# Designing a nanobody against an ArnR1-like domain

The target was the ArnR1-like winged helix-turn-helix domain-containing protein from Geoglobus ahangari.

Target sequence: MLSGNALKVLNLINENVNEFEKLRKSTRLPEKILSGIIEELKNGEFIVEEGNSYKITKKGIEELKKLKI

Starting nanobody, numbered sequentially along the chain: QVQLVESGGGLVQAGGSLRLSCAASGSSLIILIMGWYRQAPGKQREVVATSLSRTILEYADSVKGRFTISRDNDKNTVDLQMNNLKPEDTADYYCRALDLDTSGDGVYYWGQGTQVTVSS

Modelled complex:
């Protein structure tokens, strides 16, 4: 199960906030923390890196859909 | 602490439209899920529509094709456009949000509600 901050970052990538600097501004997370989250998401195959940006995978979308209110 | 304030309710004739808005305020950086519930007199509160992202949206079957949820992450708002309203849509409408703290624990919030009355 992804952490809360990882889920927030994953959702932002799904909404095309998909470059590191844009993610830093949107999340206000320290660079070191955000880098760790990105590695977690890549290692879990929830995102892939394409050039200077990230793209959510099918696995990533399915992970977001598990969240309910 | 997040506070949710609904607006846009009122009286409308059947077939008409209303747009509800919910604004979130407080110290939260990012609210993960926002959505709308409703409660008609004598009935249980039910989910109407939820938004995890602008593209991951879910609707109750009774409102599909008539209601549209939309989200503005810059304003921390979630709107519900209600078209082709029917008398059975009459209810108190409540905004709900899920925020995740830094440890990943969820915190749920409710608004105070806004009344929608659809006359025949």
């Amino acid at each position: 199960m992804l952490s809360g901050n990882a889920l927030k970052v994953l959702n932002l990538i799904n909404e095309n906030v998909n470059e590191f600097e844009k993610l830093r501004k949107s999340t206000r997370l320290p660079e070191k923390i955000l880098s760790g989250i990105i590695e977690e998401l890549k290692n879990g195959e929830f995102i892939v890196e394409e050039g200077n940006s990230y793209k959510i995978t099918k696995k990533g979308i399915e992970e977001l859909k598990k969240l309910k209110i | 602490q997040v506070q949710l304030v609904e607006s846009g309710g009122g009286l409308v004739q059947a077939g008409g439209s209303l747009r509800l808005s919910c604004a979130a305020s407080g110290s939260s950086l990012i609210i993960l899920i926002m959505g709308w519930y409703r409660q008609a007199p004598g009935k249980q509160r039910e989910v109407v529509a939820t938004s995890l992202s602008r593209t991951i949206l879910e609707y109750a079957d009774s409102v599909k094709g008539r209601f549209t949820i939309s989200r503005d992450n810059d304003k921390n708002t979630v709107d519900l456009q209600m078209n082709n309203l029917k008398p059975e849509d009459t209810a108190d409408y409540y905004c709900r949000a899920l925020d995740l703290d830094t440890s990943g624990d969820g915190v749920y919030y409710w608004g105070q509600g806004t009344q929608v009355t659809v006359s025949s």

All structures and binding effects described here were predicted, and none were measured.

## The helical face

In round 1, L52I/L100I/T102P helped predicted binding greatly and became the current lead. The starting nanobody had no reliable docked position. Now Ile52 in CDR2 rested against the target's Leu64 and Leu67, while in CDR3, Ile100 lay against its Gly4 and Lys8 and Pro102 grazed its Asn5. Branched isoleucines and a rigid proline may have steadied the loops, though the three effects could not be separated.

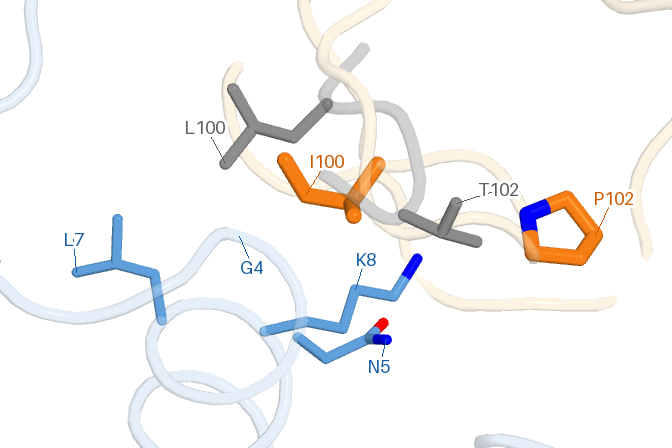
L100I and T102P near target Gly4, Asn5, Leu7 and Lys8, with old side chains gray, new ones orange and target residues blue. Only one of the repeated predictions is pictured each time, with dashes for its possible hydrogen bonds; the text follows the consensus of the predictions, so the two can differ.

Round 2 checked I30F/S53G/T55L in silico; it looked like an upgrade and became the current lead. In CDR1, Phe30 leaned on the target's Lys8, giving up Ile30's backbone hydrogen bond to that residue and its contacts with Leu12 and Glu15. In CDR2, Gly53 lost serine's hydrogen bonds to target Asn14 and Glu15, while Leu55 settled against Glu15. Nonpolar contact with the carbon stems of charged side chains may have offset the lost bonds.

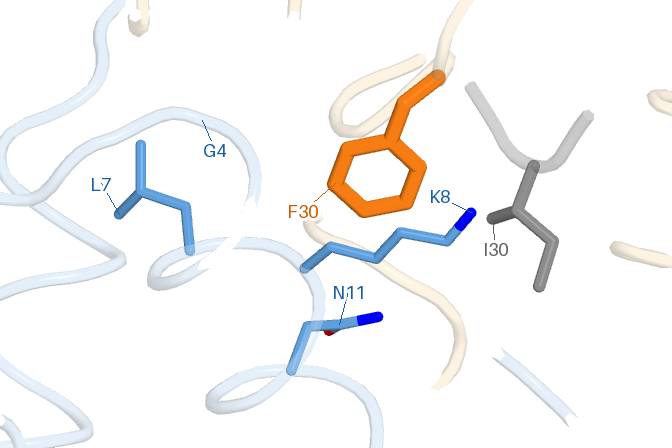
I30F near target Gly4, Leu7, Lys8 and Asn11, with the old binder laid onto the new pose.

## CDR2 and its neighbors

Under G53V, in round 3, the modelled interface became much weaker. Glycine had only brushed the target's Asn11 and Glu15. Valine pressed against Asn11, and the binder's Leu55 lost its hold on Glu15. Despite gains elsewhere, the loop apparently needed glycine's small size or backbone freedom.

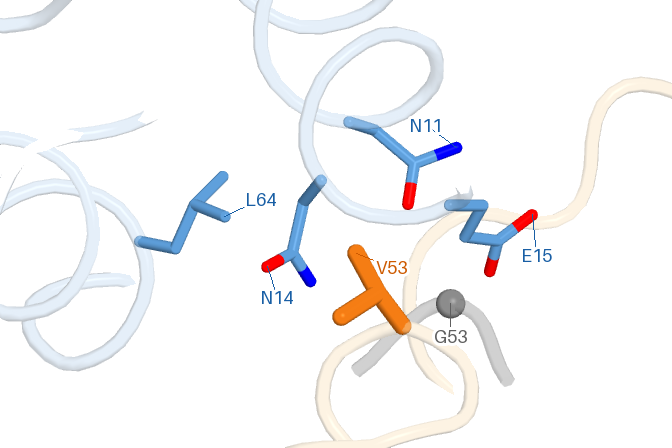
G53V beside target Asn11, Asn14, Glu15 and Leu64.

Predicted binding under E58L improved in round 4, making this the current lead. Glu58, at the end of CDR2, had skimmed the target's Lys65, and leucine made no lasting contact in this model. The benefit may have been indirect, since the binder's Phe30 gained contact with target Leu12, and Ile100 with Lys8.

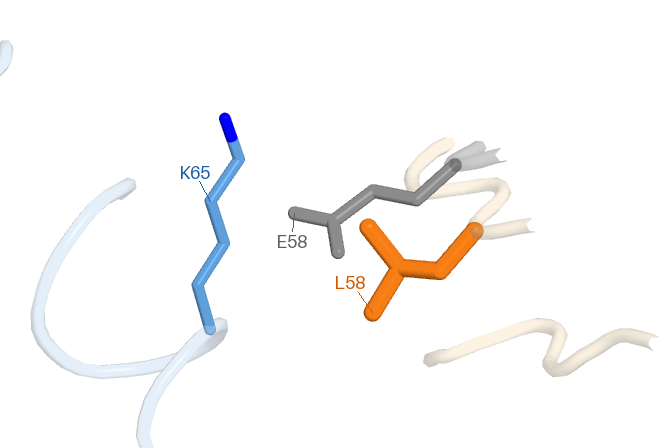
E58L near target Lys65.

Adding T50I/I52V/L55F in round 5 was expected to make binding far weaker, and the lead was kept. Within CDR2, position 50 shifted from the target's Ile69 to Lys68, Val52 still met Leu64, and Phe55 kept Glu15 but lost leucine's contact with Asn14. The binder's framework Tyr37 also lost its hydrogen bond to the Ile69 backbone, suggesting a disturbed fit at the target's tail.

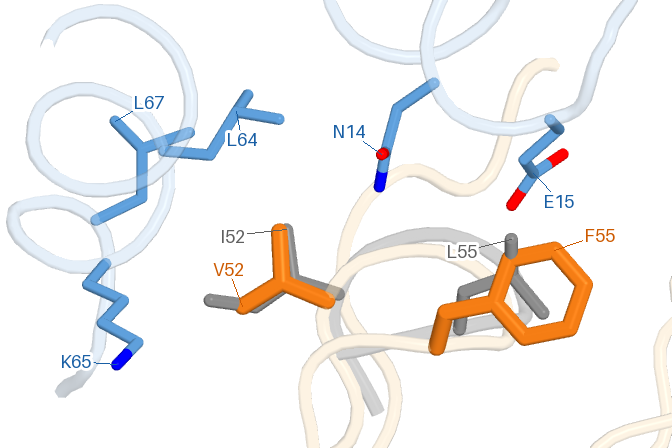
I52V and L55F among target Asn14, Glu15, Leu64, Lys65 and Leu67.

## CDR1 and CDR3

With F30Y/L32F/I100E/S103T, round 6 ranked far below the current lead as a predicted binder. No dependable pose remained. Phe30 had covered target Lys8 and Leu12, Leu32 had sat against Asn11 and Leu67, and Ile100 against Gly4 and Lys8. Added bulk or polarity at any of these nonpolar contacts could have been responsible.

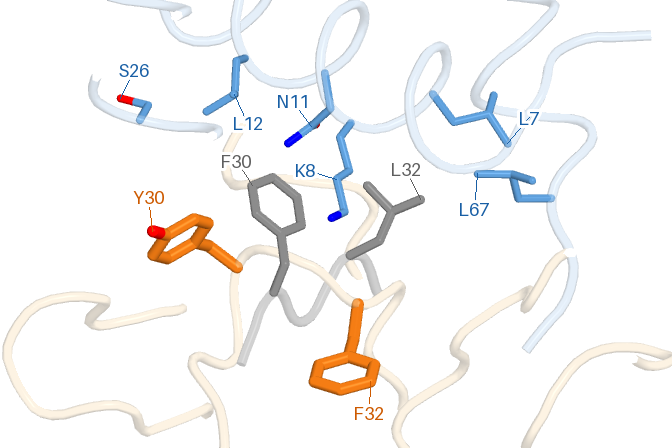
F30Y and L32F near target Lys8, Asn11, Leu12 and Leu67, with the variant laid onto the earlier pose.

In round 7, the S103G change was neutral for predicted binding and was not kept. Serine and glycine at this CDR3 position both only grazed the target's Asn5, so the hydroxyl seemed to contribute little.

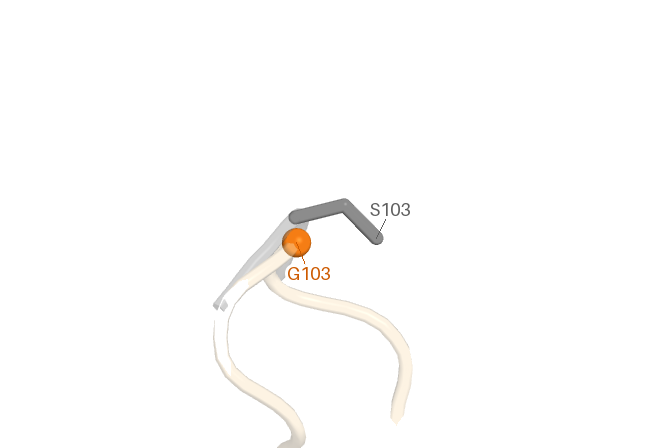
S103G, with no target residue close enough to be drawn.

Round 8 checked L32T/G53H/R54H/I100L in silico; it looked like a severe downgrade. The model could no longer place the binder with confidence. The replacements shortened Leu32, altered Ile100's branching and changed Arg54, which had shared a backbone hydrogen bond with target Glu15. They also put bulk at position 53, where valine alone had been costly.

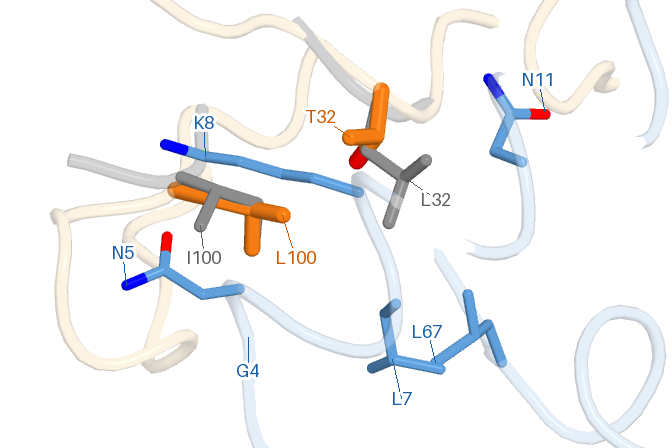
I100L and L32T near target Gly4, Leu7, Lys8, Asn11 and Leu67, with the variant laid onto the earlier pose.

Under I33V/S103G/G106E, in round 9, the modelled interface became neither stronger nor weaker, and the lead stayed. Val33 in CDR1 met the target's Leu67 and Ile69 just as isoleucine had, while Gly103 and Glu106 made no steady contact. Gains elsewhere, including a salt bridge from binder Asp99 to target Lys8, may have balanced the contacts lost by Phe30 and Ile100.

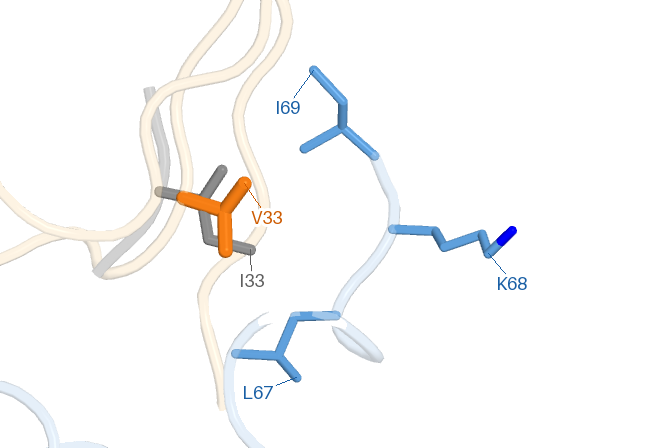
I33V beside target Leu67, Lys68 and Ile69.

Predicted binding under L32Q/M34V/G104T was badly impaired in round 10, with no trustworthy pose. Binder Met34 and Gly104 had made only glancing contacts, whereas Leu32 had nestled against target Asn11 and Leu67. A polar amide there was a plausible culprit, though the other replacements could have distorted their loops.

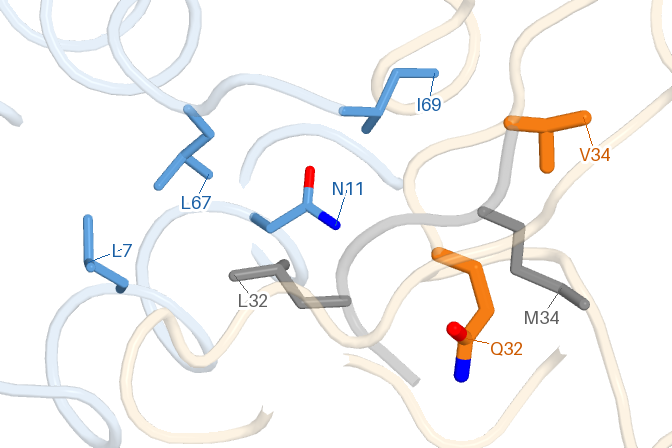
L32Q and M34V near target Leu7, Asn11, Leu67 and Ile69.

## From the target's Glu15 to its tail

Adding L29F/I33V/R54T/V107Y in round 11 was expected to make binding tighter, and this became the current lead. Thr54 kept arginine's backbone hydrogen bond with target Glu15 and added a second hydrogen bond and close packing, although binder Asn73 lost its own bond to Glu15. Val33 retained its contacts, Phe29 and Tyr107 stayed off the target, and Ile52 gained contact with target Lys65 and Leu67. Threonine's hydroxyl suits a carboxylate, but its contribution was not isolated.

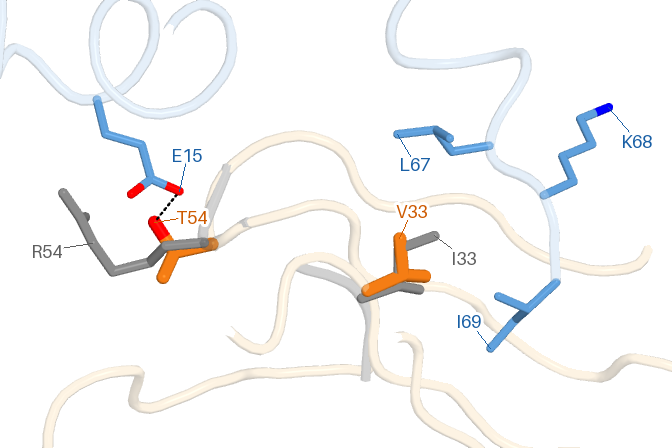
I33V and R54T with target Glu15, Leu67, Lys68 and Ile69.

With L32Y/I52L/G104A, round 12 fell far below the current lead in predicted binding. The docking became uncertain. Leu32 and Ile52 had both rested on the target's Leu67, so a large ring and a differently branched chain may have spoiled a shared hydrophobic patch. Filling in Gly104 could also have mattered.

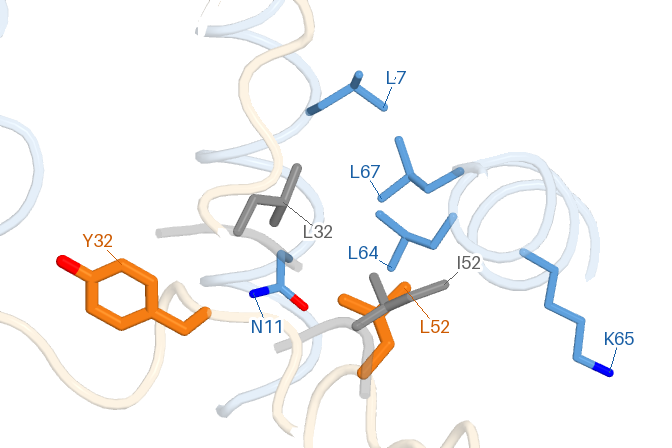
I52L and L32Y around target Leu7, Asn11, Leu64, Lys65 and Leu67.

## Around the target's Gly4 and Lys8

In round 13, the L98N/I100A/D101V change hurt predicted binding greatly. Ala100 only brushed the target's Gly4, Leu7 and Lys8, where isoleucine had packed against Gly4 and Lys8. Asn98 and Val101 remained marginal, and binder Pro102 lost a backbone hydrogen bond with target Asn5. Together, the replacements seemed to loosen CDR3's grip.

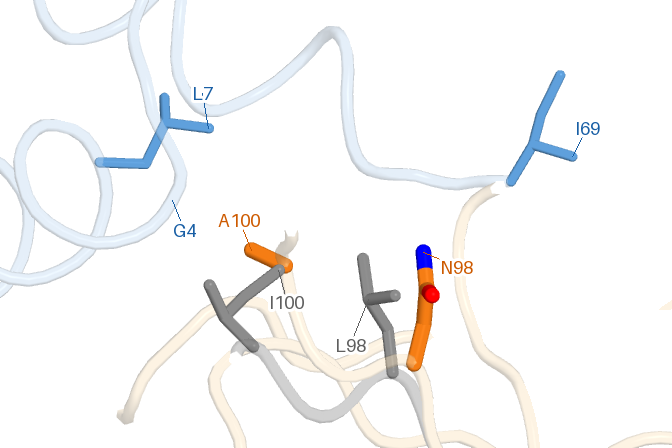
I100A and L98N near target Gly4, Leu7 and Ile69, with the old binder laid onto the new pose.

Round 14 checked F30I in silico; it looked like a downgrade. Phenylalanine had spanned the target's Lys8 and Leu12, while isoleucine held neither steadily. This single reversal suggested that the ring's reach and flat face mattered.

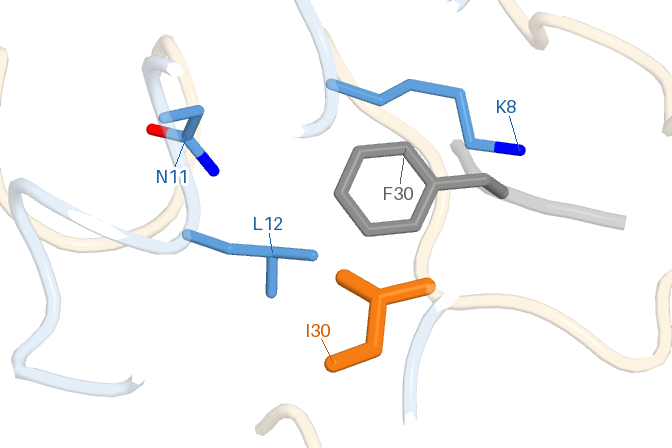
F30I near target Lys8, Asn11 and Leu12.

Under G104L, in round 15, the modelled interface became weaker. Glycine had skimmed the target's Gly4 and Asn5, and leucine found no stable contact. Binder Phe30, Ile100 and Pro102 each lost an interaction, hinting that glycine allowed a CDR3 shape that supported the wider interface.

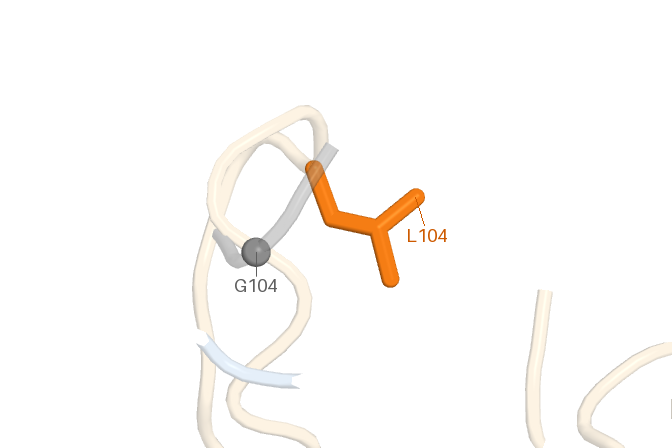
G104L with the old binder laid onto the new pose and no target residue close enough to be drawn.

Predicted binding under I100W was impaired in round 16. Tryptophan kept the contact with target Gly4, reached Leu7 and Leu67, and traded packing on Lys8 for a backbone hydrogen bond. Binder Asp99 also gained a salt bridge to Lys8. These richer contacts did not explain the decline.

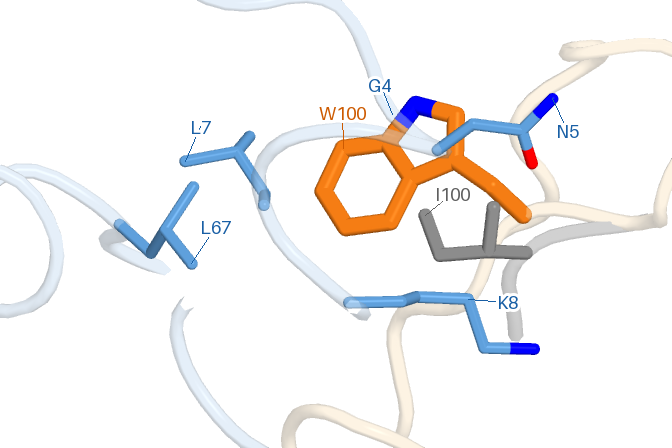
I100W among target Gly4, Asn5, Leu7, Lys8 and Leu67.

Adding L32I/G35T/L58Q in round 17 was expected to make binding far weaker. Ile32 kept leucine's partners, and Thr35 lost glycine's faint contact with target Ile69. Gln58 merely grazed target Lys65, whereas Leu58 had by now come to rest on Lys68. Binder Phe30, Ile52 and Ile100 each lost a contact, suggesting a broad shift that no single replacement could be blamed for.

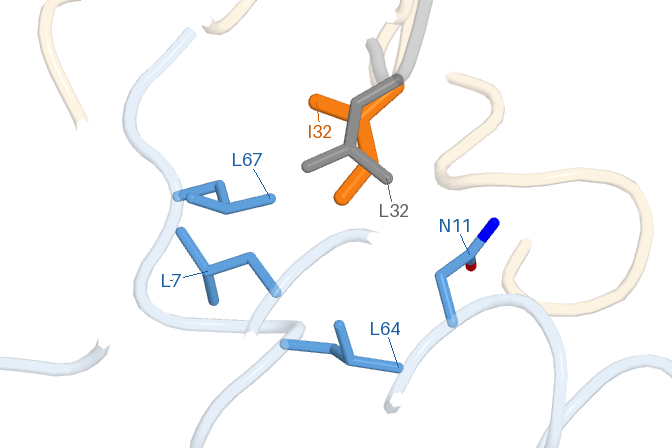
L32I beside target Leu7, Asn11, Leu64 and Leu67.

## The whole interface

The best design came from round 11 and carried the replacements from rounds 1, 2 and 4 as well. It had a confidently modelled interface and was predicted to bind far better than the start.

Final nanobody: QVQLVESGGGLVQAGGSLRLSCAASGSSFFILVMGWYRQAPGKQREVVATSIGTLILLYADSVKGRFTISRDNDKNTVDLQMNNLKPEDTADYYCRALDIDPSGDGYYYWGQGTQVTVSS

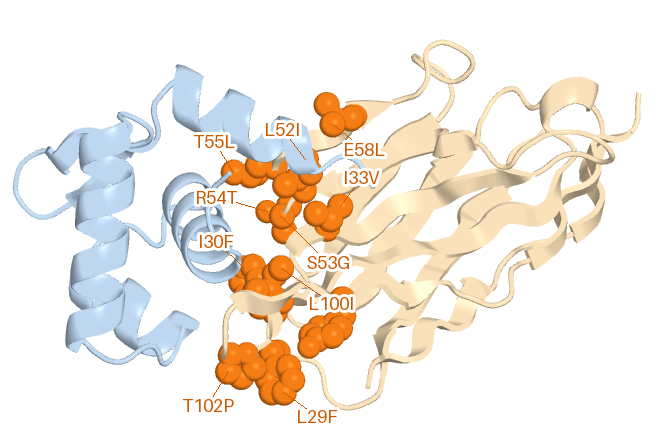
The final complex, with the target pale blue, the binder pale orange and side chains that differ from the start as orange spheres.

The predictions favored a largely nonpolar binder surface with closely fitted shapes. Along the target's first helix, that meant an aromatic Phe30 over Lys8 and Leu12, and a medium-sized, branched Ile100 against Gly4 and Lys8. Binder Leu32 bridged target Asn11 and Leu67. The target's stretch from Leu64 to Ile69 suited aliphatic side chains: Ile52, Ile56, Leu58 and either valine or isoleucine at 33.

Hydrogen bonds completed the modelled fit. Binder Thr54 bonded to target Glu15, with Leu55 packed alongside, the Pro102 backbone bonded to Asn5, and Tyr37 and Arg96 held the backbone of Ile69.

The predictions argued against bulky residues at the binder's Gly53 and Gly104, isoleucine at 30 and tryptophan at 100. Every variant that replaced Leu32 or Ile52 also fared far worse, though always alongside other changes. Extra contacts alone did not make a better predicted binder.